Design review of a minibinder against UPF0587 protein v1g245604

The site on UPF0587 protein v1g245604, from Nematostella vectensis, posed a mixed chemical problem. Its many aspartates and glutamates, which are costly to take out of water without a polar partner, lay among aromatic rings and a few arginines. The starting binder had 63 residues, arranged as an N-terminal loop and two helices.

Target sequence: MVRIGLQLKANLENVTNLKAEGEDFRWYLMLKCMNCGEVTKQWVYMCLMESQPVKGGRGYAHFVSKCKLCHRENSVDIMKDSIHPYLASHNGKFHTIVSFDCRGVEPTDFSPRTGWTAEGENTSTPFEVDLTEKDWSDYDEKAQNAVGVYGVTSQFIKL

Starting binder: GRPGYESSIAEVERRRQKRVRKRRELIPAVERKLREAPPSDTAAIADLERLLARLLIAAARYQ

In silico complex, binder last:
Amino acid sequence: MVRIGLQLKANLENVTNLKAEGEDFRWYLMLKCMNCGEVTKQWVYMCLMESQPVKGGRGYAHFVSKCKLCHRENSVDIMKDSIHPYLASHNGKFHTIVSFDCRGVEPTDFSPRTGWTAEGENTSTPFEVDLTEKDWSDYDEKAQNAVGVYGVTSQFIKL
Amino acid sequence: GRPGYESSIAEVERRRQKRVRKRRELIPAVERKLREAPPSDTAAIADLERLLARLLIAAARYQ
């Protein structure tokens, strides 16, 4: 089991508290089998709301799969208490927003997709944020200024 | 069910259309704000012009 942190980096314009909202938020990953090196050919996703039984045990995991090449059963757990917002103070820097407990796989890529929320930096105006294109823009009527999230990138660190 | 697979073609298209509709509503709202902005508020005008440019670039992705 390896604990892997997902770090986000983005340019924030007049917003803060950018976060994955809710237990149905889908974390889209590419995964590498650590036994044979095979990487998934499609995005897979996991969310807090859905669990799958781990074969041969009594536990559950948020994602379970069998490697198509070597047939090893692999799993990923989302660490709920590790989910953190990306704040205005993190602007332009990598910051860990979630951690995964990985058994037999490790993530190699992340797709932010949609389901994010943010708020106006000094207004608390709520926004639904779709990062599928890795940028997003809107207007904060209370602040009377543009808001946005740009240049979204990510990386993984071993914890 | 399907264990952690990509969204259906229909769901992807529905979400794409939602983004398109939001931009179609926001662009004319920003254009109206530009027309109504006091000429002396050069910071607000510059801010709205940058937002409009970003929205138009994003809209062009789907032409």

All structures and outcomes here were computed rather than measured, and real binding may differ. Each round edited the best design so far, the incumbent, and was judged against it.

1. The edit p.Leu26Ser replaced a first-helix leucine that rested against target Asp138. Predicted binding was greatly reduced, and the edit was dropped. No reliable pose emerged, but serine probably lacked the nonpolar bulk or helix-forming tendency that leucine had supplied.

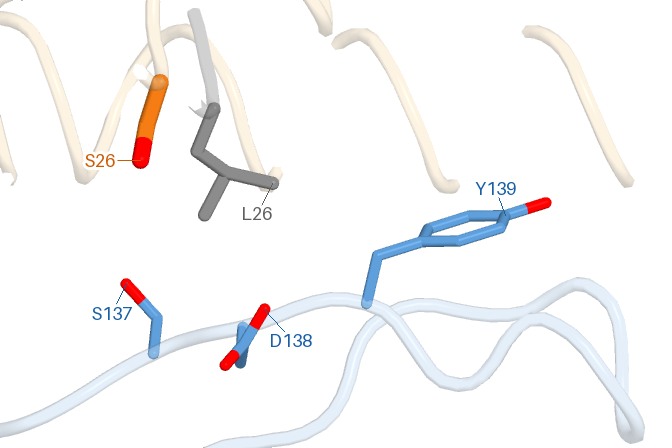
The edit p.Leu26Ser is shown with the old side chain gray, the new one orange, and target Ser137, Asp138 and Tyr139 blue. Here and below, any dashes link polar atoms that lie close in one sampled model; some don't hold up in repeat predictions, and the text doesn't count them.

2. This round paired p.Lys33Arg in the first helix with p.Leu51Ile in the second. Lys33 had touched target Tyr139 and formed a salt bridge with Glu141, while Leu51 had covered target Asp138, Tyr139 and Ala146. The pair was predicted to be strongly deleterious and was discarded. The binder could not be placed with confidence. Both edits preserved chemical class, suggesting that shape mattered around target Tyr139, though neither was tested alone.

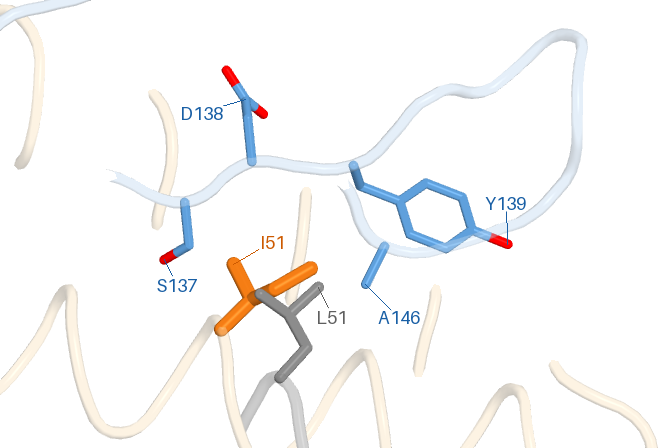
The edit p.Leu51Ile is shown with target Ser137, Asp138, Tyr139 and Ala146.

3. The edits p.Glu11Gly and p.Arg61Gln removed a charge from each helix. Glu11 had grazed target Arg26, and Arg61 had formed salt bridges with target Glu133 and Asp135. The pair was expected to reduce affinity, so the incumbent stayed. Neither new residue held a contact. Binder Ser7, Arg15 and Leu26 lost interactions while the N-terminus gained some. Glycine may have loosened the first helix, but this round could not separate the edits.

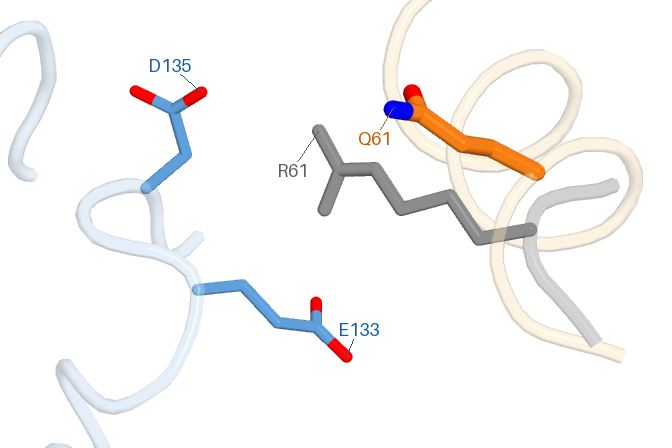
The edit p.Arg61Gln is shown beside target Glu133 and Asp135.

4. Next, p.Arg61Gln alone removed the same partner of target Glu133 and Asp135. Predicted binding was essentially unchanged, and the edit was not kept. Gln61 made no lasting contact, and the binder's loop traded its backbone pairing with target Tyr45 for other polar interactions. The Arg61 salt bridges thus seemed dispensable, which pointed to p.Glu11Gly as the likely liability in round 3.

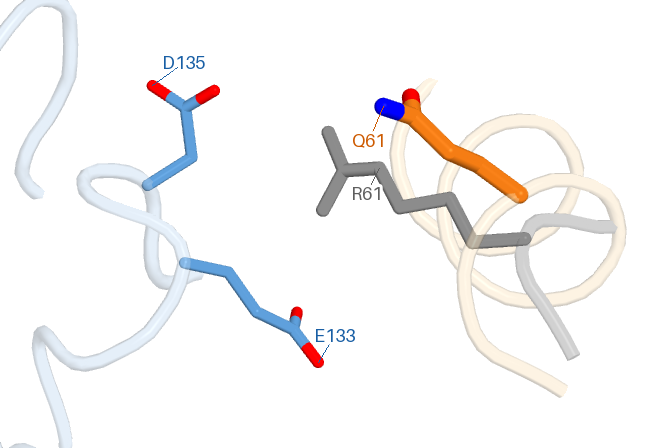
The single edit p.Arg61Gln is shown with target Glu133 and Asp135.

5. In the second helix, p.Asp47Tyr replaced an aspartate that hydrogen-bonded to the backbone of target Ala146 while lying near the like-charged target Glu13. Expected affinity fell sharply, and Asp47 was retained. The prediction gave no dependable pose. Any relief of repulsion was perhaps outweighed by the lost hydrogen bond or by the bulk of the ring.

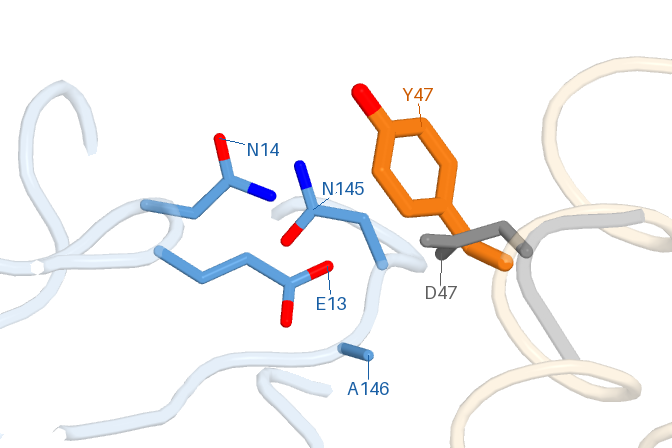
The edit p.Asp47Tyr is shown with target Glu13, Asn14, Asn145 and Ala146.

6. The edit p.Arg15Val shortened a first-helix side chain that lay against target Thr114. Predicted binding was slightly improved, and this design became the incumbent. Val15 kept that contact, although binder Tyr62 no longer leaned on target Glu133. The arginine had formed no salt bridge, so a compact nonpolar group plausibly suited the threonine's methyl group at least as well.

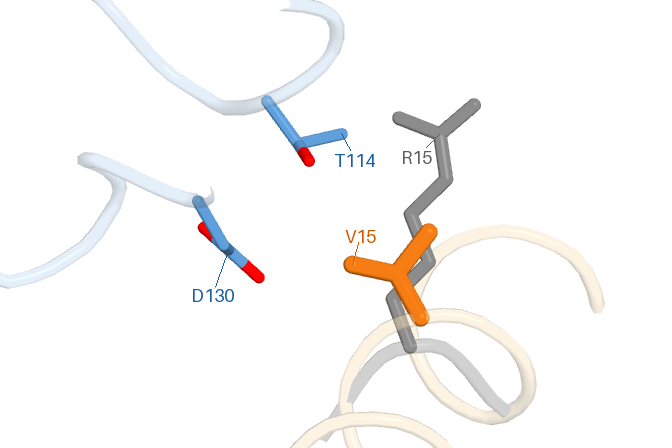
The edit p.Arg15Val is shown with target Thr114 and Asp130.

7. The edits p.Ser7Gln and p.Gln63Phe altered the loops at opposite ends of the binder. Ser7 had hydrogen-bonded to target Arg26 and Tyr28, and Gln63 had touched target Glu133. Together they were predicted to be neutral and were not adopted. Gln7 lay against target Tyr28 and hydrogen-bonded to target Arg113, while the new phenylalanine kept the Glu133 contact. Packing lost by binder Val15, Arg19 and Leu51 may have offset any gain.

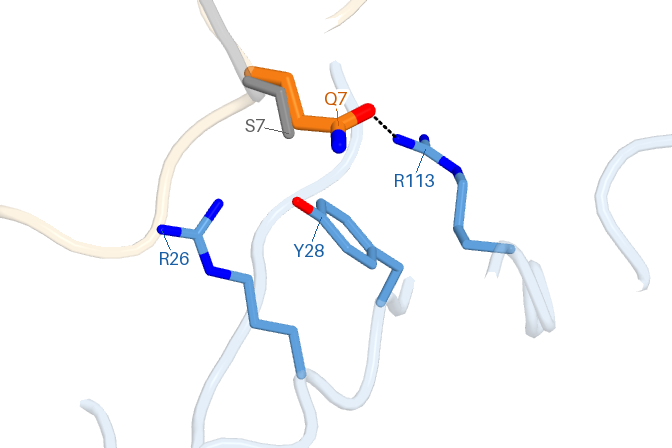
The edit p.Ser7Gln is shown with target Arg26, Tyr28 and Arg113.

8. The second helix received p.Arg54Tyr and p.Ala58Lys. Arg54 had rested on and hydrogen-bonded to target Tyr150, whereas Ala58 had only brushed target Glu133. Predicted binding stayed about level, leaving the incumbent in place. Tyr54 spread across target Asp135, Trp136, Ser137 and Tyr150, with a hydrogen bond to Asp135, and Lys58 paired with target Glu133 and Asp135. Binder Arg61 lost its own bridge to Glu133, so the lysine may partly have replaced an existing interaction.

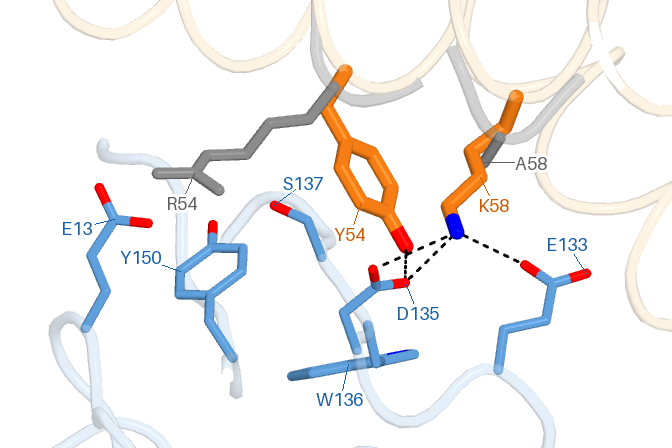
The edits p.Arg54Tyr and p.Ala58Lys are shown with target Glu13, Glu133, Asp135, Trp136, Ser137 and Tyr150.

9. The edit p.Arg54Val changed the same partner of target Tyr150. It was predicted to be deleterious, and Arg54 remained. Valine still touched the ring but offered no hydrogen bond, and binder Leu51 lost contact with target Asp138. Taken with round 8, this suggested that the position needed reach and a polar tip, which arginine and tyrosine share.

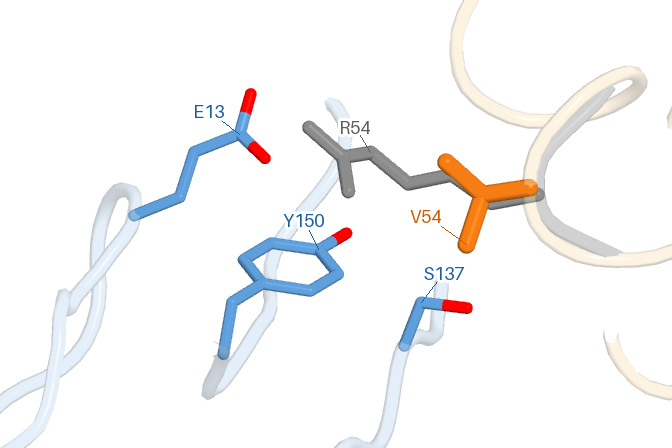
The edit p.Arg54Val is shown with target Glu13, Ser137 and Tyr150.

10. This round combined p.Ser7Pro in the loop with p.Ala53Ser and p.Tyr62His in the second helix. Ser7 had hydrogen-bonded to target Arg26 and Tyr28, while the other two had no stable contact in the incumbent. The set was expected to enhance affinity slightly and was carried forward. Pro7 lay against target Tyr28, and neither Ser53 nor His62 engaged the target consistently. Proline may have stiffened the loop while presenting a nonpolar face to the ring, but its contribution was not isolated.

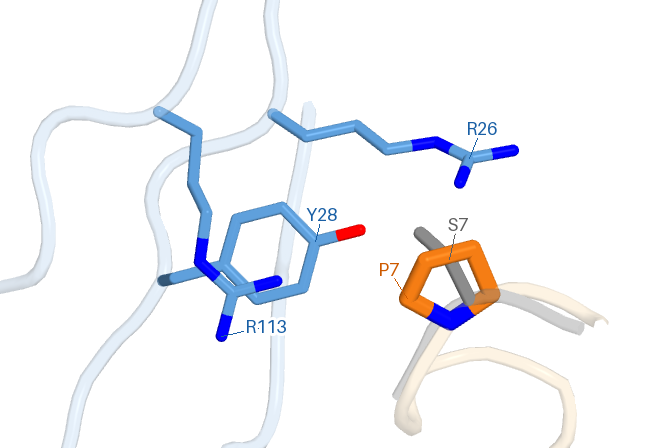
The edit p.Ser7Pro is shown with target Arg26, Tyr28 and Arg113.

11. The edits p.Pro28Ala and p.Arg61Leu came together. Binder Pro28, within the first helix, had no persistent target contact, and Arg61 had bridged to target Glu133 and Asp135. Predicted binding was improved, and both edits joined the incumbent. Neither new residue held a contact, so direct interactions did not explain the gain. Binder Arg19 added contacts with target Thr132 and Glu133, and binder Lys22 switched from target Asp138 to Glu128. Removing a proline may have regularized the helix, although neither edit could be credited alone.

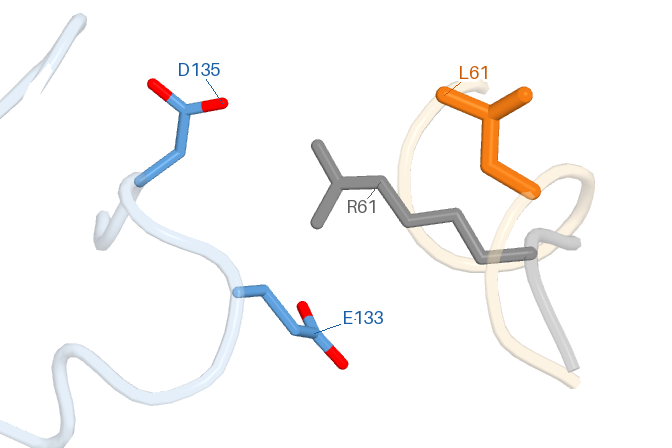
The edit p.Arg61Leu is shown with target Glu133 and Asp135.

12. This round made p.Glu6Tyr and p.His62Glu. In the loop, Glu6 had lain against target Trp43 and formed a salt bridge with target Arg113, while His62 by now touched target Glu133. Predicted binding was greatly reduced, and both edits were rejected. With no trustworthy pose, either the lost salt bridge or an added acid near Glu133 was a possible cause.

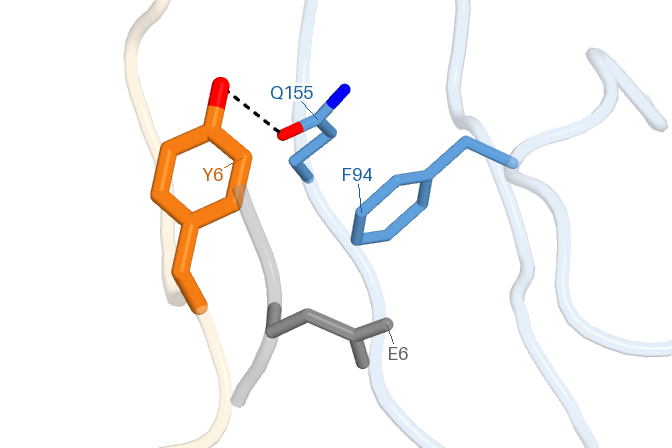
The edit p.Glu6Tyr is shown with target Phe94 and Gln155, with the old binder laid onto the new pose.

13. Applied alone, p.His62Glu replaced the histidine beside target Glu133. It was predicted to be neutral, and His62 stayed. Glu62 sat near the like charge of Glu133, and binder Arg19 lost some contacts while others appeared elsewhere. This tolerance implicated p.Glu6Tyr in round 12, probably because tyrosine could not replace the charge pairing with target Arg113.

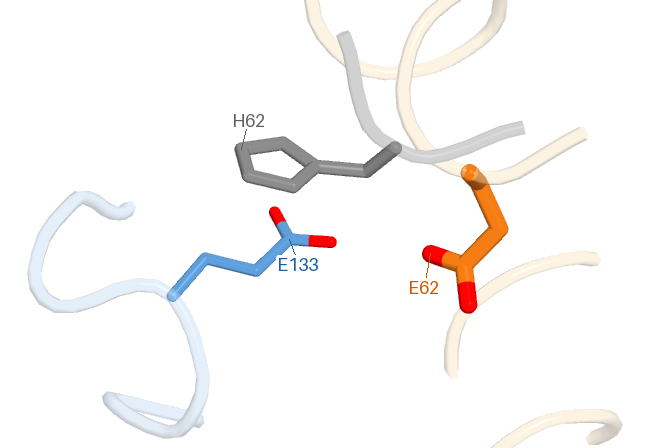
The edit p.His62Glu is shown beside target Glu133.

14. The edits were p.Pro7Ile, p.Arg54Ser and p.His62Arg. Pro7 had touched target Tyr28, Arg54 had engaged target Tyr150 and bridged to Glu13, and His62 had touched target Glu133. The combination was expected to reduce affinity severely and was set aside. Ile7 moved to target Trp43, Ser54 disengaged, and Arg62 formed salt bridges with target Glu133 and Asp135. Binder Glu6 and Lys18 lost their salt bridges. A cost from shortening residue 54 fitted round 9, but the altered loop may also have contributed.

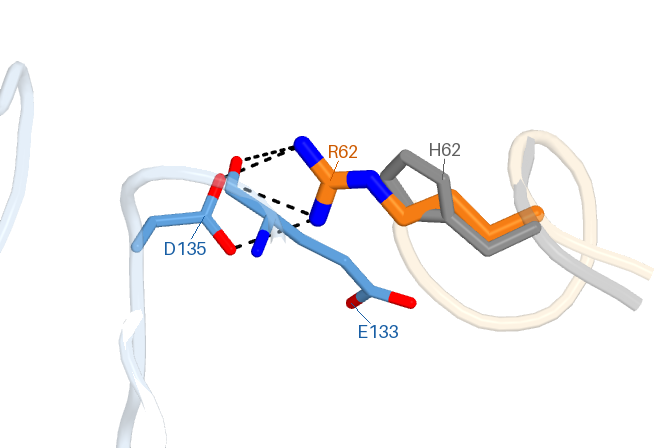
The edit p.His62Arg is shown with target Glu133 and Asp135.

15. This round brought p.Pro7Asp, p.Leu61Asn and p.His62Arg. Pro7 and His62 had rested on target Tyr28 and Glu133 respectively, and Leu61 had no regular partner. The set was predicted to be deleterious, and the incumbent stood. Asp7 bridged to target Arg26 and hydrogen-bonded to Tyr28, Asn61 remained free, and Arg62 again paired with target Glu133 and Asp135. Binder Glu6 lost its packing against target Trp43. The new ion pairs may not have repaid their desolvation and the loss of proline's rigidity, though the edits were not separated.

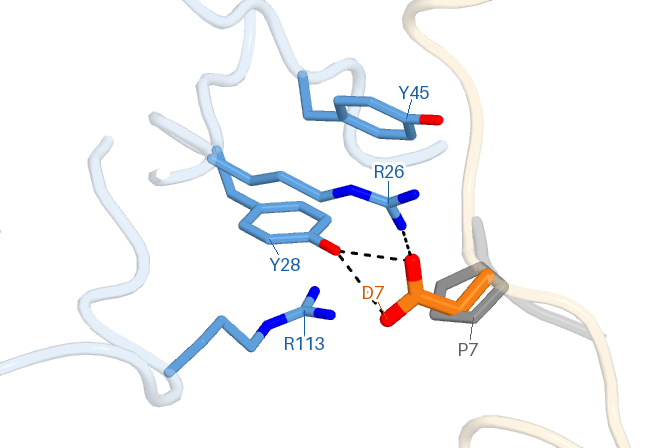
The edit p.Pro7Asp is shown with target Arg26, Tyr28, Tyr45 and Arg113.

The best design was that of round 11, carrying p.Ser7Pro, p.Arg15Val, p.Pro28Ala, p.Ala53Ser, p.Arg61Leu and p.Tyr62His. Its predicted binding was greatly improved over the start, and its interface was modelled with confidence.

Final binder: GRPGYEPSIAEVERVRQKRVRKRRELIAAVERKLREAPPSDTAAIADLERLLSRLLIAAALHQ

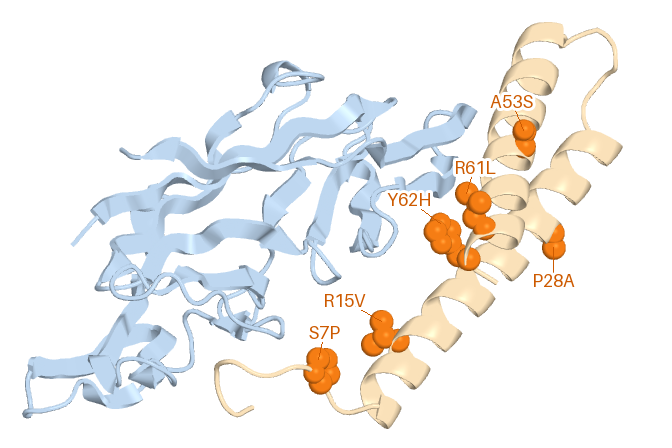
The final complex is shown with the target pale blue, the binder pale orange, and side chains that differ from the start as orange spheres.

The predictions favored binder leucines at positions 26, 48 and 51 over the target patch of Asp138, Tyr139 and Ala146. Around them, binder Lys33 paired with target Glu141, binder Asp47 bonded to the backbone of target Ala146, and position 54 did best with a long, hydrogen-bonding side chain beside target Tyr150. Binder Lys18, Arg19, Lys22 and Arg23 matched target Glu128, Asp130 and Glu133, although they, like Leu48, were never edited. In the loop, the favored design set the backbone of binder Gly4 against target Tyr45, Glu6 against target Trp43 and Arg113, and Pro7 against target Tyr28. Valine sufficed at binder position 15.

The predictions argued against serine at binder position 26, tyrosine at 47 and probably at 6, short residues at 54, and the joint conservative edits at 33 and 51. Less directly, they disfavored glycine or proline within the first helix. Salt bridges from binder positions 58, 61 or 62 to target Glu133 and Asp135 brought no evident predicted benefit, despite the acidity of the site.